Client: The target is a protein containing a family 65 carbohydrate-binding module: MQGATEPVDPVDPVDPDKPEQDPYVSIFWGAKSCGSWGQAVSVMTSKNYGSFDVSYLSSNGYFYVEYSGAENELELILQSWSGGANWARVQPSETGRANDHYYAKFTYADCVKELGAGFDKLDQLHAAAKNGDITVYSICYCTPAR

The starting antibody Fv is: VH: EVQLQESGPSLVKPSQTLSLTCSVTGDDTEFFDFSWIRKFPGNKLEYMGYINPAGKAIYHPSLKSRISITRDTSKNQHYLQLSSVTTEDTATYYCANLQNNYWGEGTLVTVSA VL: DIVLTQSPATLSVTPGDSVSLSCRASQSVRKSLHWYQQKSHESPRLLIKYASERFSGIPSRFSGSGSGTDFTLSINSVETEDFGMYFCQQMRRLPITFGGGTKLEIK

Co-folded model of the target and the binder:
Amino acid sequence: MQGATEPVDPVDPVDPDKPEQDPYVSIFWGAKSCGSWGQAVSVMTSKNYGSFDVSYLSSNGYFYVEYSGAENELELILQSWSGGANWARVQPSETGRANDHYYAKFTYADCVKELGAGFDKLDQLHAAAKNGDITVYSICYCTPAR
Amino acid sequence: EVQLQESGPSLVKPSQTLSLTCSVTGDDTEFFDFSWIRKFPGNKLEYMGYINPAGKAIYHPSLKSRISITRDTSKNQHYLQLSSVTTEDTATYYCANLQNNYWGEGTLVTVSA
Amino acid sequence: DIVLTQSPATLSVTPGDSVSLSCRASQSVRKSLHWYQQKSHESPRLLIKYASERFSGIPSRFSGSGSGTDFTLSINSVETEDFGMYFCQQMRRLPITFGGGTKLEIK
Repeated sequence: MQGATEPVDPVDPVDPDKPEQDPYVSIFWGAKSCGSWGQAVSVMTSKNYGSFDVSYLSSNGYFYVEYSGAENELELILQSWSGGANWARVQPSETGRANDHYYAKFTYADCVKELGAGFDKLDQLHAAAKNGDITVYSICYCTPAR
Repeated sequence: EVQLQESGPSLVKPSQTLSLTCSVTGDDTEFFDFSWIRKFPGNKLEYMGYINPAGKAIYHPSLKSRISITRDTSKNQHYLQLSSVTTEDTATYYCANLQNNYWGEGTLVTVSA
Repeated sequence: DIVLTQSPATLSVTPGDSVSLSCRASQSVRKSLHWYQQKSHESPRLLIKYASERFSGIPSRFSGSGSGTDFTLSINSVETEDFGMYFCQQMRRLPITFGGGTKLEIK
């Protein structure tokens, strides 16, 4: 009998830690890469003529980002030109595996804390690398059911 | 690796428009913000403004009425225009990406009759 | 605008001395305070980002501390190459602002 090793999750289009049970809105889907201190994905909010509508960001939700590279290399950068912080770094509240990739979660509370304002003042969101190469595949905002 | 280089005239007459180009070479900078900063005689630095990846420019309030920052992504260039210059606009002008510490070499612009 | 006040304006030292440079913000910038060195005829060189994070390739004799409104850049055992201007910069609130600078010069 082989000794126990780290469990190997099957390849599954639905990650058991991914919140497919939570309603979500897709912000970005694709594959974008950057190196150290780069910003793989940059999204303007709809009030700045971008595609990201912040009206669905409820206070009990979180950003969910799927990426590859190293598990600890992803952060969000938030900008508010009209009242909050700029280039505000948000660290994940949780990371883990998503099939052959990693995931990171960023809670609403942590984002608001670092932005210093509500999301009605959010102008831009970046998915960014800290020290190494990353590839970002998706960004969602997930809202747990009440 | 990313390299930035400023170009433009070194002498501008009062009341004219100062126009500078920042040329960007090297790695992909699609998602970079690009800033213009100037250093006055006496070693004072002023952040003039930036242009983000979506083409939105944000300016220092004191310059807002006479500054324009634009970009041409096909040429990998961004531009500074400062209208109605006076001798107080004499400075070394830098283009930069501050988050990744990329700076141009700077170009001295003298405003003189 | 957030005003950054640097002191002293000039600091005269002998190589080997240890020094501290001060930057005070007119309102909190949390950790969004960066330190640059600029020598004559050169572009600014980032030393410390986010108050205390040394930039890649910066010697360990440089260190930064502080949060909120009061920040310090420390240079342990100044070397001859360290003479020049030092600026703090905040990025938390637009417009981005710089301090007035501290000149580090040989005594």

Where do they meet?

Consultant: At a loop-rich site displaying target Trp37, Trp81 and Trp87, with salt bridges to target Arg89 and Glu114. HC and LC mark the antibody's heavy and light chains, and each chain is numbered sequentially. All structures and outcomes here come from computation, not from an assay.

Client: LC Tyr50, Phe55 and Met91 rest against target Arg89, Trp37 and Trp87, respectively. If we make LC Tyr50→Pro + LC Phe55→His + LC Met91→Thr, do we lose predicted affinity?

Consultant: Yes, predicted affinity falls sharply, so we keep the starting design. No reliable pose emerges. Shrinking these side chains may cost packing, and proline may distort its loop, but no mutation can be singled out.

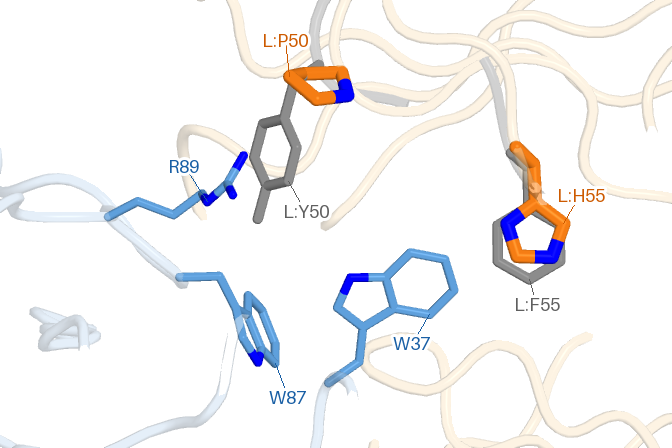
LC Tyr50→Pro and LC Phe55→His overlaid on the earlier pose, with old side chains gray, new ones orange, and target Trp37, Trp87 and Arg89 blue. Each close-up shows one of several predicted models, with close polar atoms joined by dashes; the discussion ignores those that don't recur across predictions.

Client: HC Gln99 hydrogen-bonds to target Gln39 and, like LC Met91, touches target Trp87. Does predicted binding rise after HC Gln99→Asn + LC Met91→Gln?

Consultant: No, it stays about flat in the prediction, and neither is adopted. Both replacements still lie against target Trp87, which may explain the tolerance. HC Asn99 also hydrogen-bonds to target Gln39 and Trp87.

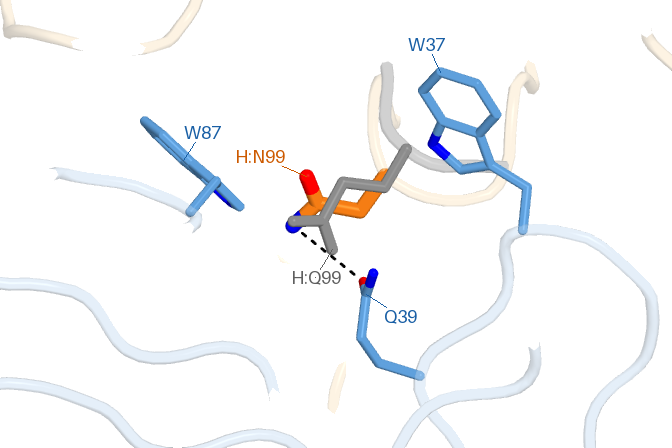
HC Gln99→Asn near target Trp37, Gln39 and Trp87, with the old binder overlaid on the new pose.

Client: HC Ile58 leans on target Trp81. Is predicted binding lost with HC Ile58→Asp + HC Gln99→Arg?

Consultant: No, a gain is predicted, making this the best design so far. HC Asp58 has no stable contact, while HC Arg99 reaches across target Trp37, Ile77 and Trp87. Arginine's length and flat, charged tip suit aromatic surfaces, but contacts around target Trp81 also rearrange, so either mutation could be responsible.

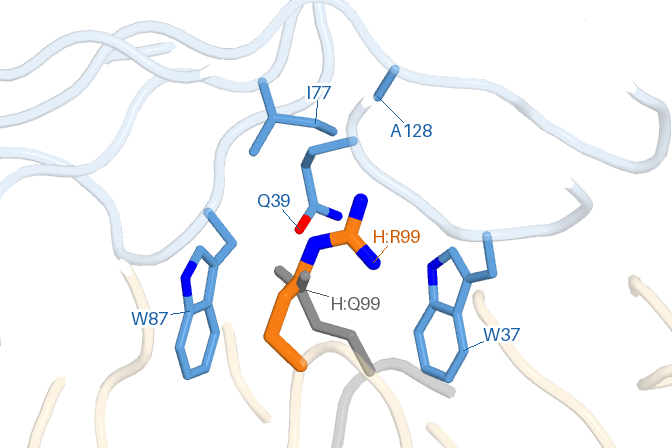
HC Gln99→Arg with target Trp37, Gln39, Ile77 and Trp87.

Client: HC Asn52 now touches target Trp81, LC His34 touches target Trp37, and LC Arg92 hydrogen-bonds to the target backbone at Asn86 and Glu114. Briefly: HC Asn52→Tyr + LC His34→Lys + LC Arg92→Ser and predicted binding?

Consultant: They greatly impair predicted binding and are dropped. Without a dependable pose, crowding by tyrosine or an awkwardly buried lysine charge are only guesses.

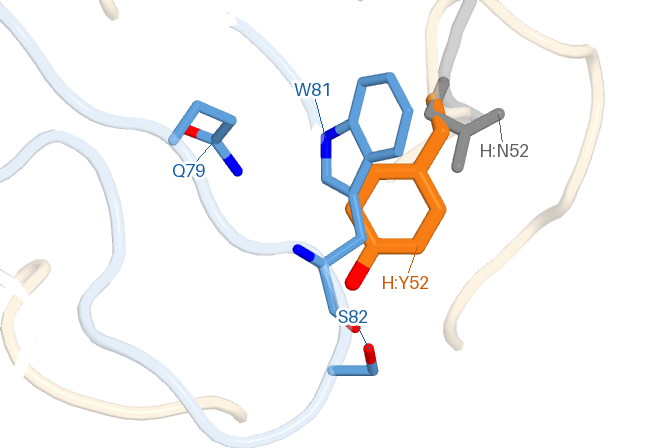
HC Asn52→Tyr overlaid on the earlier pose, near target Gln79, Trp81 and Ser82.

Client: HC Asp33 sits against target Trp87. Does HC Asp33→Glu compromise modelled recognition?

Consultant: No, modelled recognition improves, and we carry this forward. HC Glu33 still touches target Trp87 and adds hydrogen bonds to target Gln79 and Trp81. One extra methylene probably brings the same charge within reach of those donors.

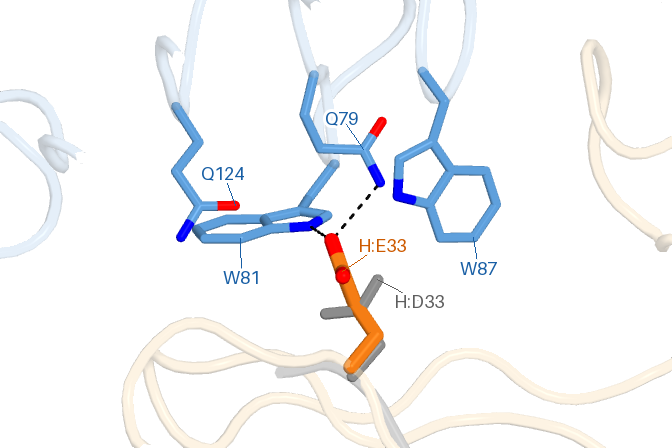
HC Asp33→Glu with target Gln79, Trp81, Trp87 and Gln124.

Client: LC Met91 still contacts target Trp87. What happens to predicted binding with LC Met91→Gln alone?

Consultant: It is expected to stay put, so methionine remains. Glutamine keeps that contact, and a backbone hydrogen bond forms with target Asn86. Its similar length may matter more than its polarity.

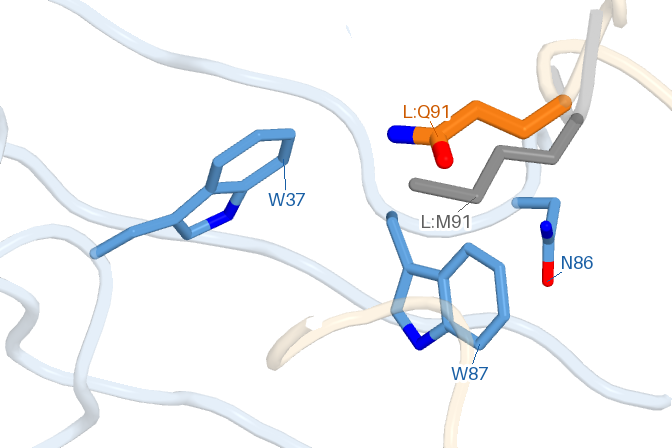
LC Met91→Gln with target Trp37, Asn86 and Trp87.

Client: HC Arg99 spans target Trp37, Gln39, Ile77 and Trp87, hydrogen-bonding to the first two. LC Lys49 and Phe55 touch target Trp37, and the lysine, though near positive target Arg89, hydrogen-bonds to target Lys130 and Asn131. If we make HC Arg99→Phe + LC Lys49→Leu + LC Phe55→Ile, do we lose predicted affinity?

Consultant: Yes, predicted affinity falls, and the step is discarded. HC Phe99 meets target Asn86 and Trp87. LC Leu49 stays on target Trp37, but LC Ile55 loses it. Giving up hydrogen-bonding side chains and some coverage of that ring plausibly contributes.

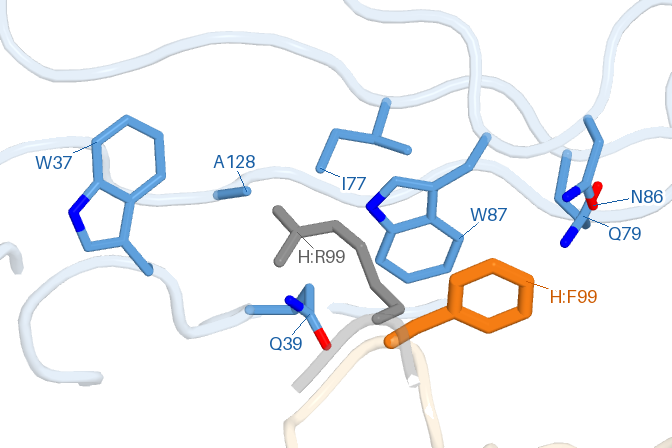
HC Arg99→Phe with target Trp37, Gln39, Ile77, Asn86 and Trp87.

Client: LC Leu94 rests on target Asn86. Does predicted binding rise after LC Leu94→Ala?

Consultant: No, it is predicted to stay roughly flat, so leucine stays. Alanine only grazes target Asn86, suggesting that bulk here adds little.

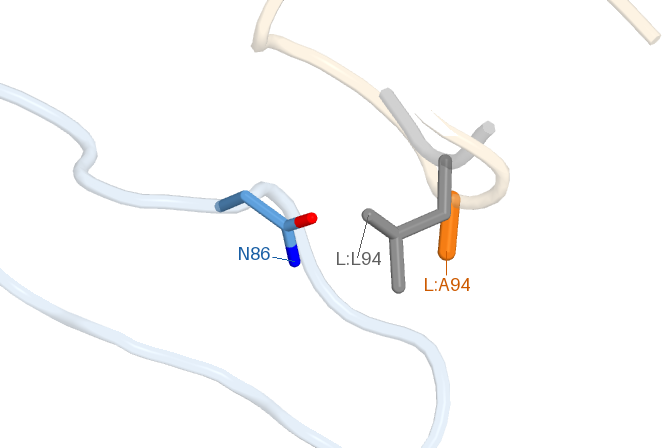
LC Leu94→Ala beside target Asn86.

Client: LC Arg93 just brushes target Gly83, Gly84 and Ala85, while HC Arg99 and LC Leu94 sit as before. Is predicted binding lost with HC Arg99→Gln + LC Arg93→Ile + LC Leu94→Ala?

Consultant: No, predicted binding increases, and this becomes the best design so far. HC Gln99 touches target Trp87, while neither LC replacement holds a lasting contact. Elsewhere, HC Ala54 meets target Tyr49, and hydrogen bonds link HC Asn100 to target Gln39 and LC Met91 to target Asn86. The benefit may be indirect, since the mutated residues' contacts don't explain it.

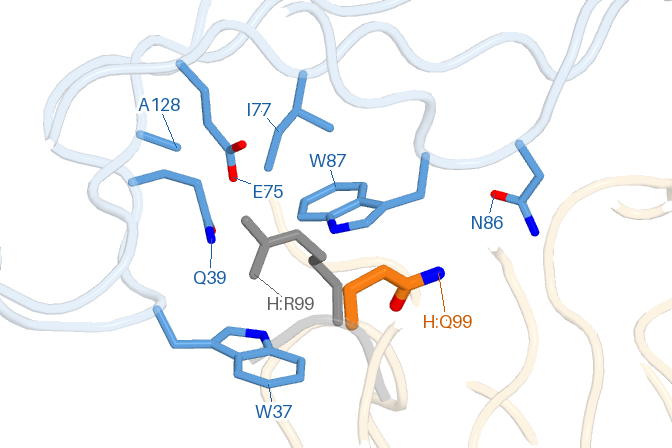
HC Arg99→Gln with target Trp37, Gln39, Ile77 and Trp87.

Client: So HC Ala54 touches target Tyr49 and HC Gln99 target Trp87, whereas HC Ala57 has no regular partner. Briefly: HC Ala54→Val + HC Ala57→Thr + HC Gln99→Asn and predicted binding?

Consultant: They impair predicted binding and aren't kept. HC Val54 contacts target Asn48 instead, HC Thr57 stays unengaged, and HC Asn99 retains target Trp87. That asparagine is tolerated in an earlier background, which casts some suspicion on the alanine replacements without settling it.

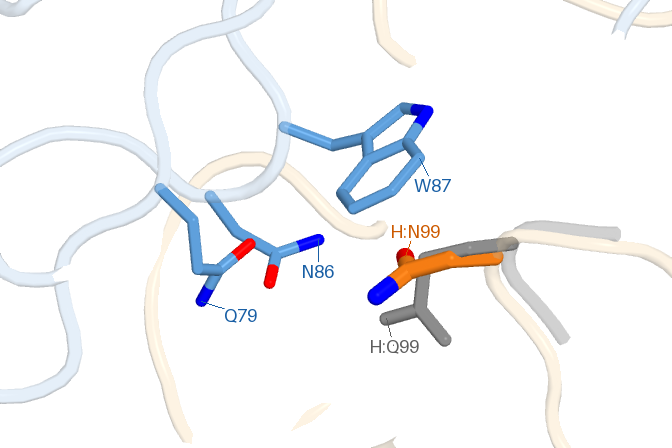
HC Gln99→Asn with target Gln79, Asn86 and Trp87.

Client: LC Phe55 lies against target Trp37. Does LC Phe55→Trp compromise modelled recognition?

Consultant: No, modelled recognition is essentially unaffected, and phenylalanine stays. Tryptophan meets the same partner, so the smaller ring apparently suffices.

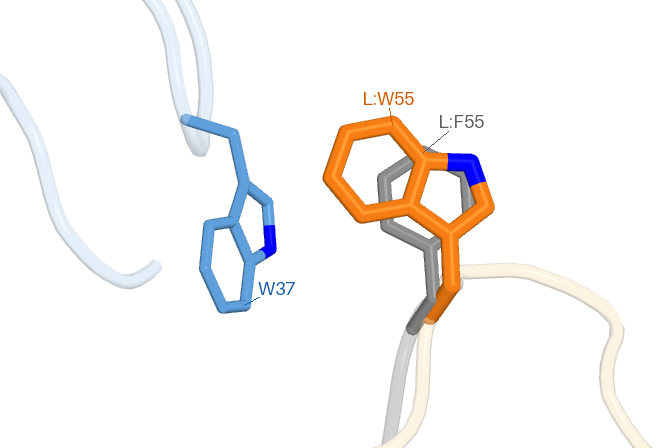
LC Phe55→Trp beside target Trp37.

Client: HC Pro53 nestles against target Met44 and Trp81, while LC Ile96 skims target Asn86. What happens to predicted binding in the HC Pro53→Ser + LC Ile96→Leu variant?

Consultant: It is expected to drop steeply, so both are rejected. HC Ser53 trades that packing for a hydrogen bond to target Gln124, which loses its bond with HC Phe31. LC Leu96 makes no consistent contact. Losing proline's rigid, nonpolar ring is a plausible cause, though it isn't isolated.

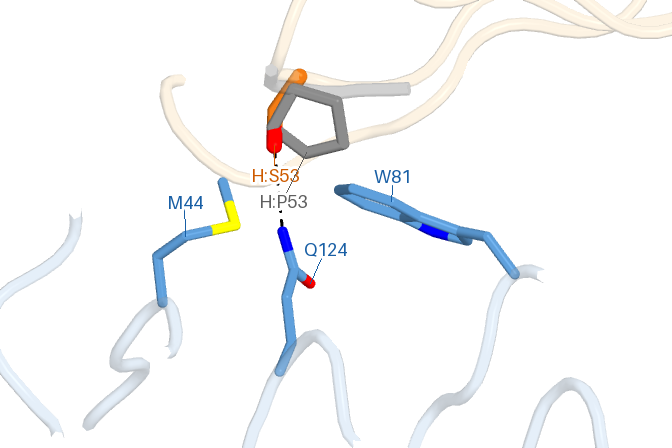
HC Pro53→Ser with target Met44, Trp81 and Gln124.

Client: With HC Pro53 in place, HC Asn100 hydrogen-bonds to target Gln39 and LC Tyr50 lies along target Arg89. If we make HC Pro53→Asp + HC Asn100→Lys + LC Tyr50→Phe, do we lose predicted affinity?

Consultant: Yes, predicted affinity plunges, and none is retained. The pose is too uncertain to read contacts from. A charge beside target Met44 and Trp81 may be unfavorable, but the other mutations could matter as much.

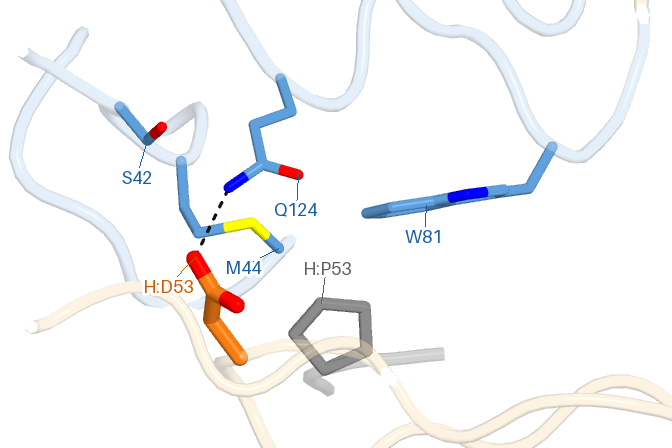
HC Pro53→Asp overlaid on the earlier pose, near target Ser42, Met44, Trp81 and Gln124.

Client: HC Tyr50 contacts target Trp81, and LC Glu53 forms a salt bridge with target Arg89. Does predicted binding rise after HC Tyr50→Lys + LC Glu53→Leu?

Consultant: No, it is predicted to fall, leaving the best design so far unchanged. HC Lys50 scarcely reaches target Trp81 and Asn86, and LC Leu53 settles against target Trp37. That contact probably cannot repay the lost aromatic packing and charge pair.

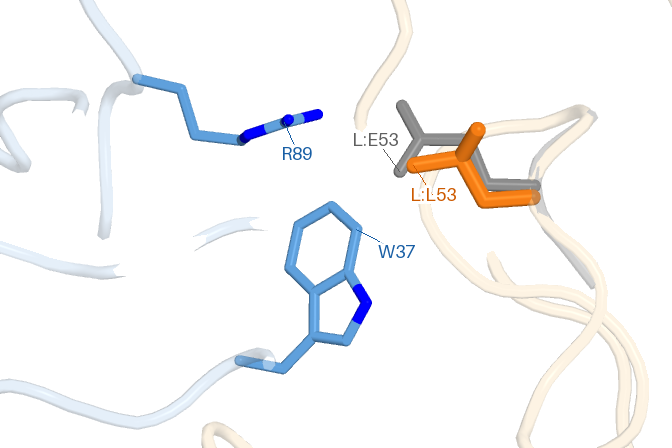
LC Glu53→Leu with target Trp37 and Arg89.

Client: Which design is best overall?

Consultant: The one carrying HC Asp33→Glu + HC Ile58→Asp + LC Arg93→Ile + LC Leu94→Ala, with HC Gln99 restored. Its interface is confidently modelled, and its predicted binding is far better than the start's: VH: EVQLQESGPSLVKPSQTLSLTCSVTGDDTEFFEFSWIRKFPGNKLEYMGYINPAGKADYHPSLKSRISITRDTSKNQHYLQLSSVTTEDTATYYCANLQNNYWGEGTLVTVSA VL: DIVLTQSPATLSVTPGDSVSLSCRASQSVRKSLHWYQQKSHESPRLLIKYASERFSGIPSRFSGSGSGTDFTLSINSVETEDFGMYFCQQMRIAPITFGGGTKLEIK

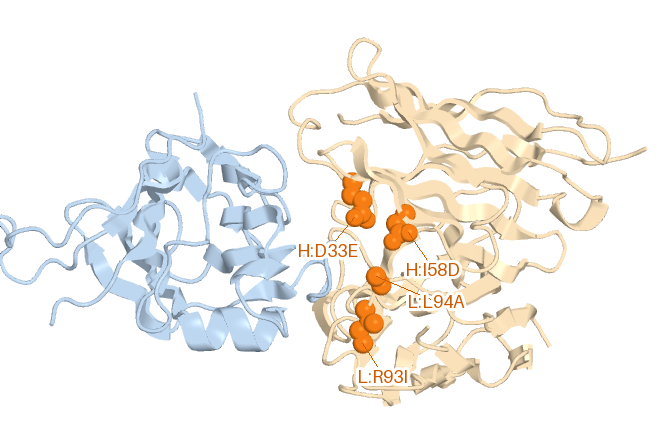
The final complex, with the target pale blue, the binder pale orange and side chains differing from the start as orange spheres.

Client: What does this target want from a binder?

Consultant: The predictions favor covering its three tryptophans while supplying polar partners nearby. Target Trp81 takes packing from HC Tyr50, Asn52 and Pro53, plus a hydrogen bond from HC Glu33, the only mutation to give a gain on its own. Target Trp87 takes HC Gln99 and LC Met91, where glutamine serves about as well. Target Trp37 takes LC Leu46, LC Lys49 and either phenylalanine or tryptophan at LC position 55.

Around them, the favored design pairs LC Tyr50 and acidic LC Glu53 with target Arg89, and basic LC Arg30 with target Glu114. It also hydrogen-bonds through HC Phe31, HC Asn100 and LC Arg92, whereas LC positions 93 and 94 seem to need no direct contact.

The predictions argue against polar replacements for HC Pro53, stripping aromatic rings from the interface, and swapping charged partners for hydrophobic ones, although each of those warnings rests on mutations made in combination.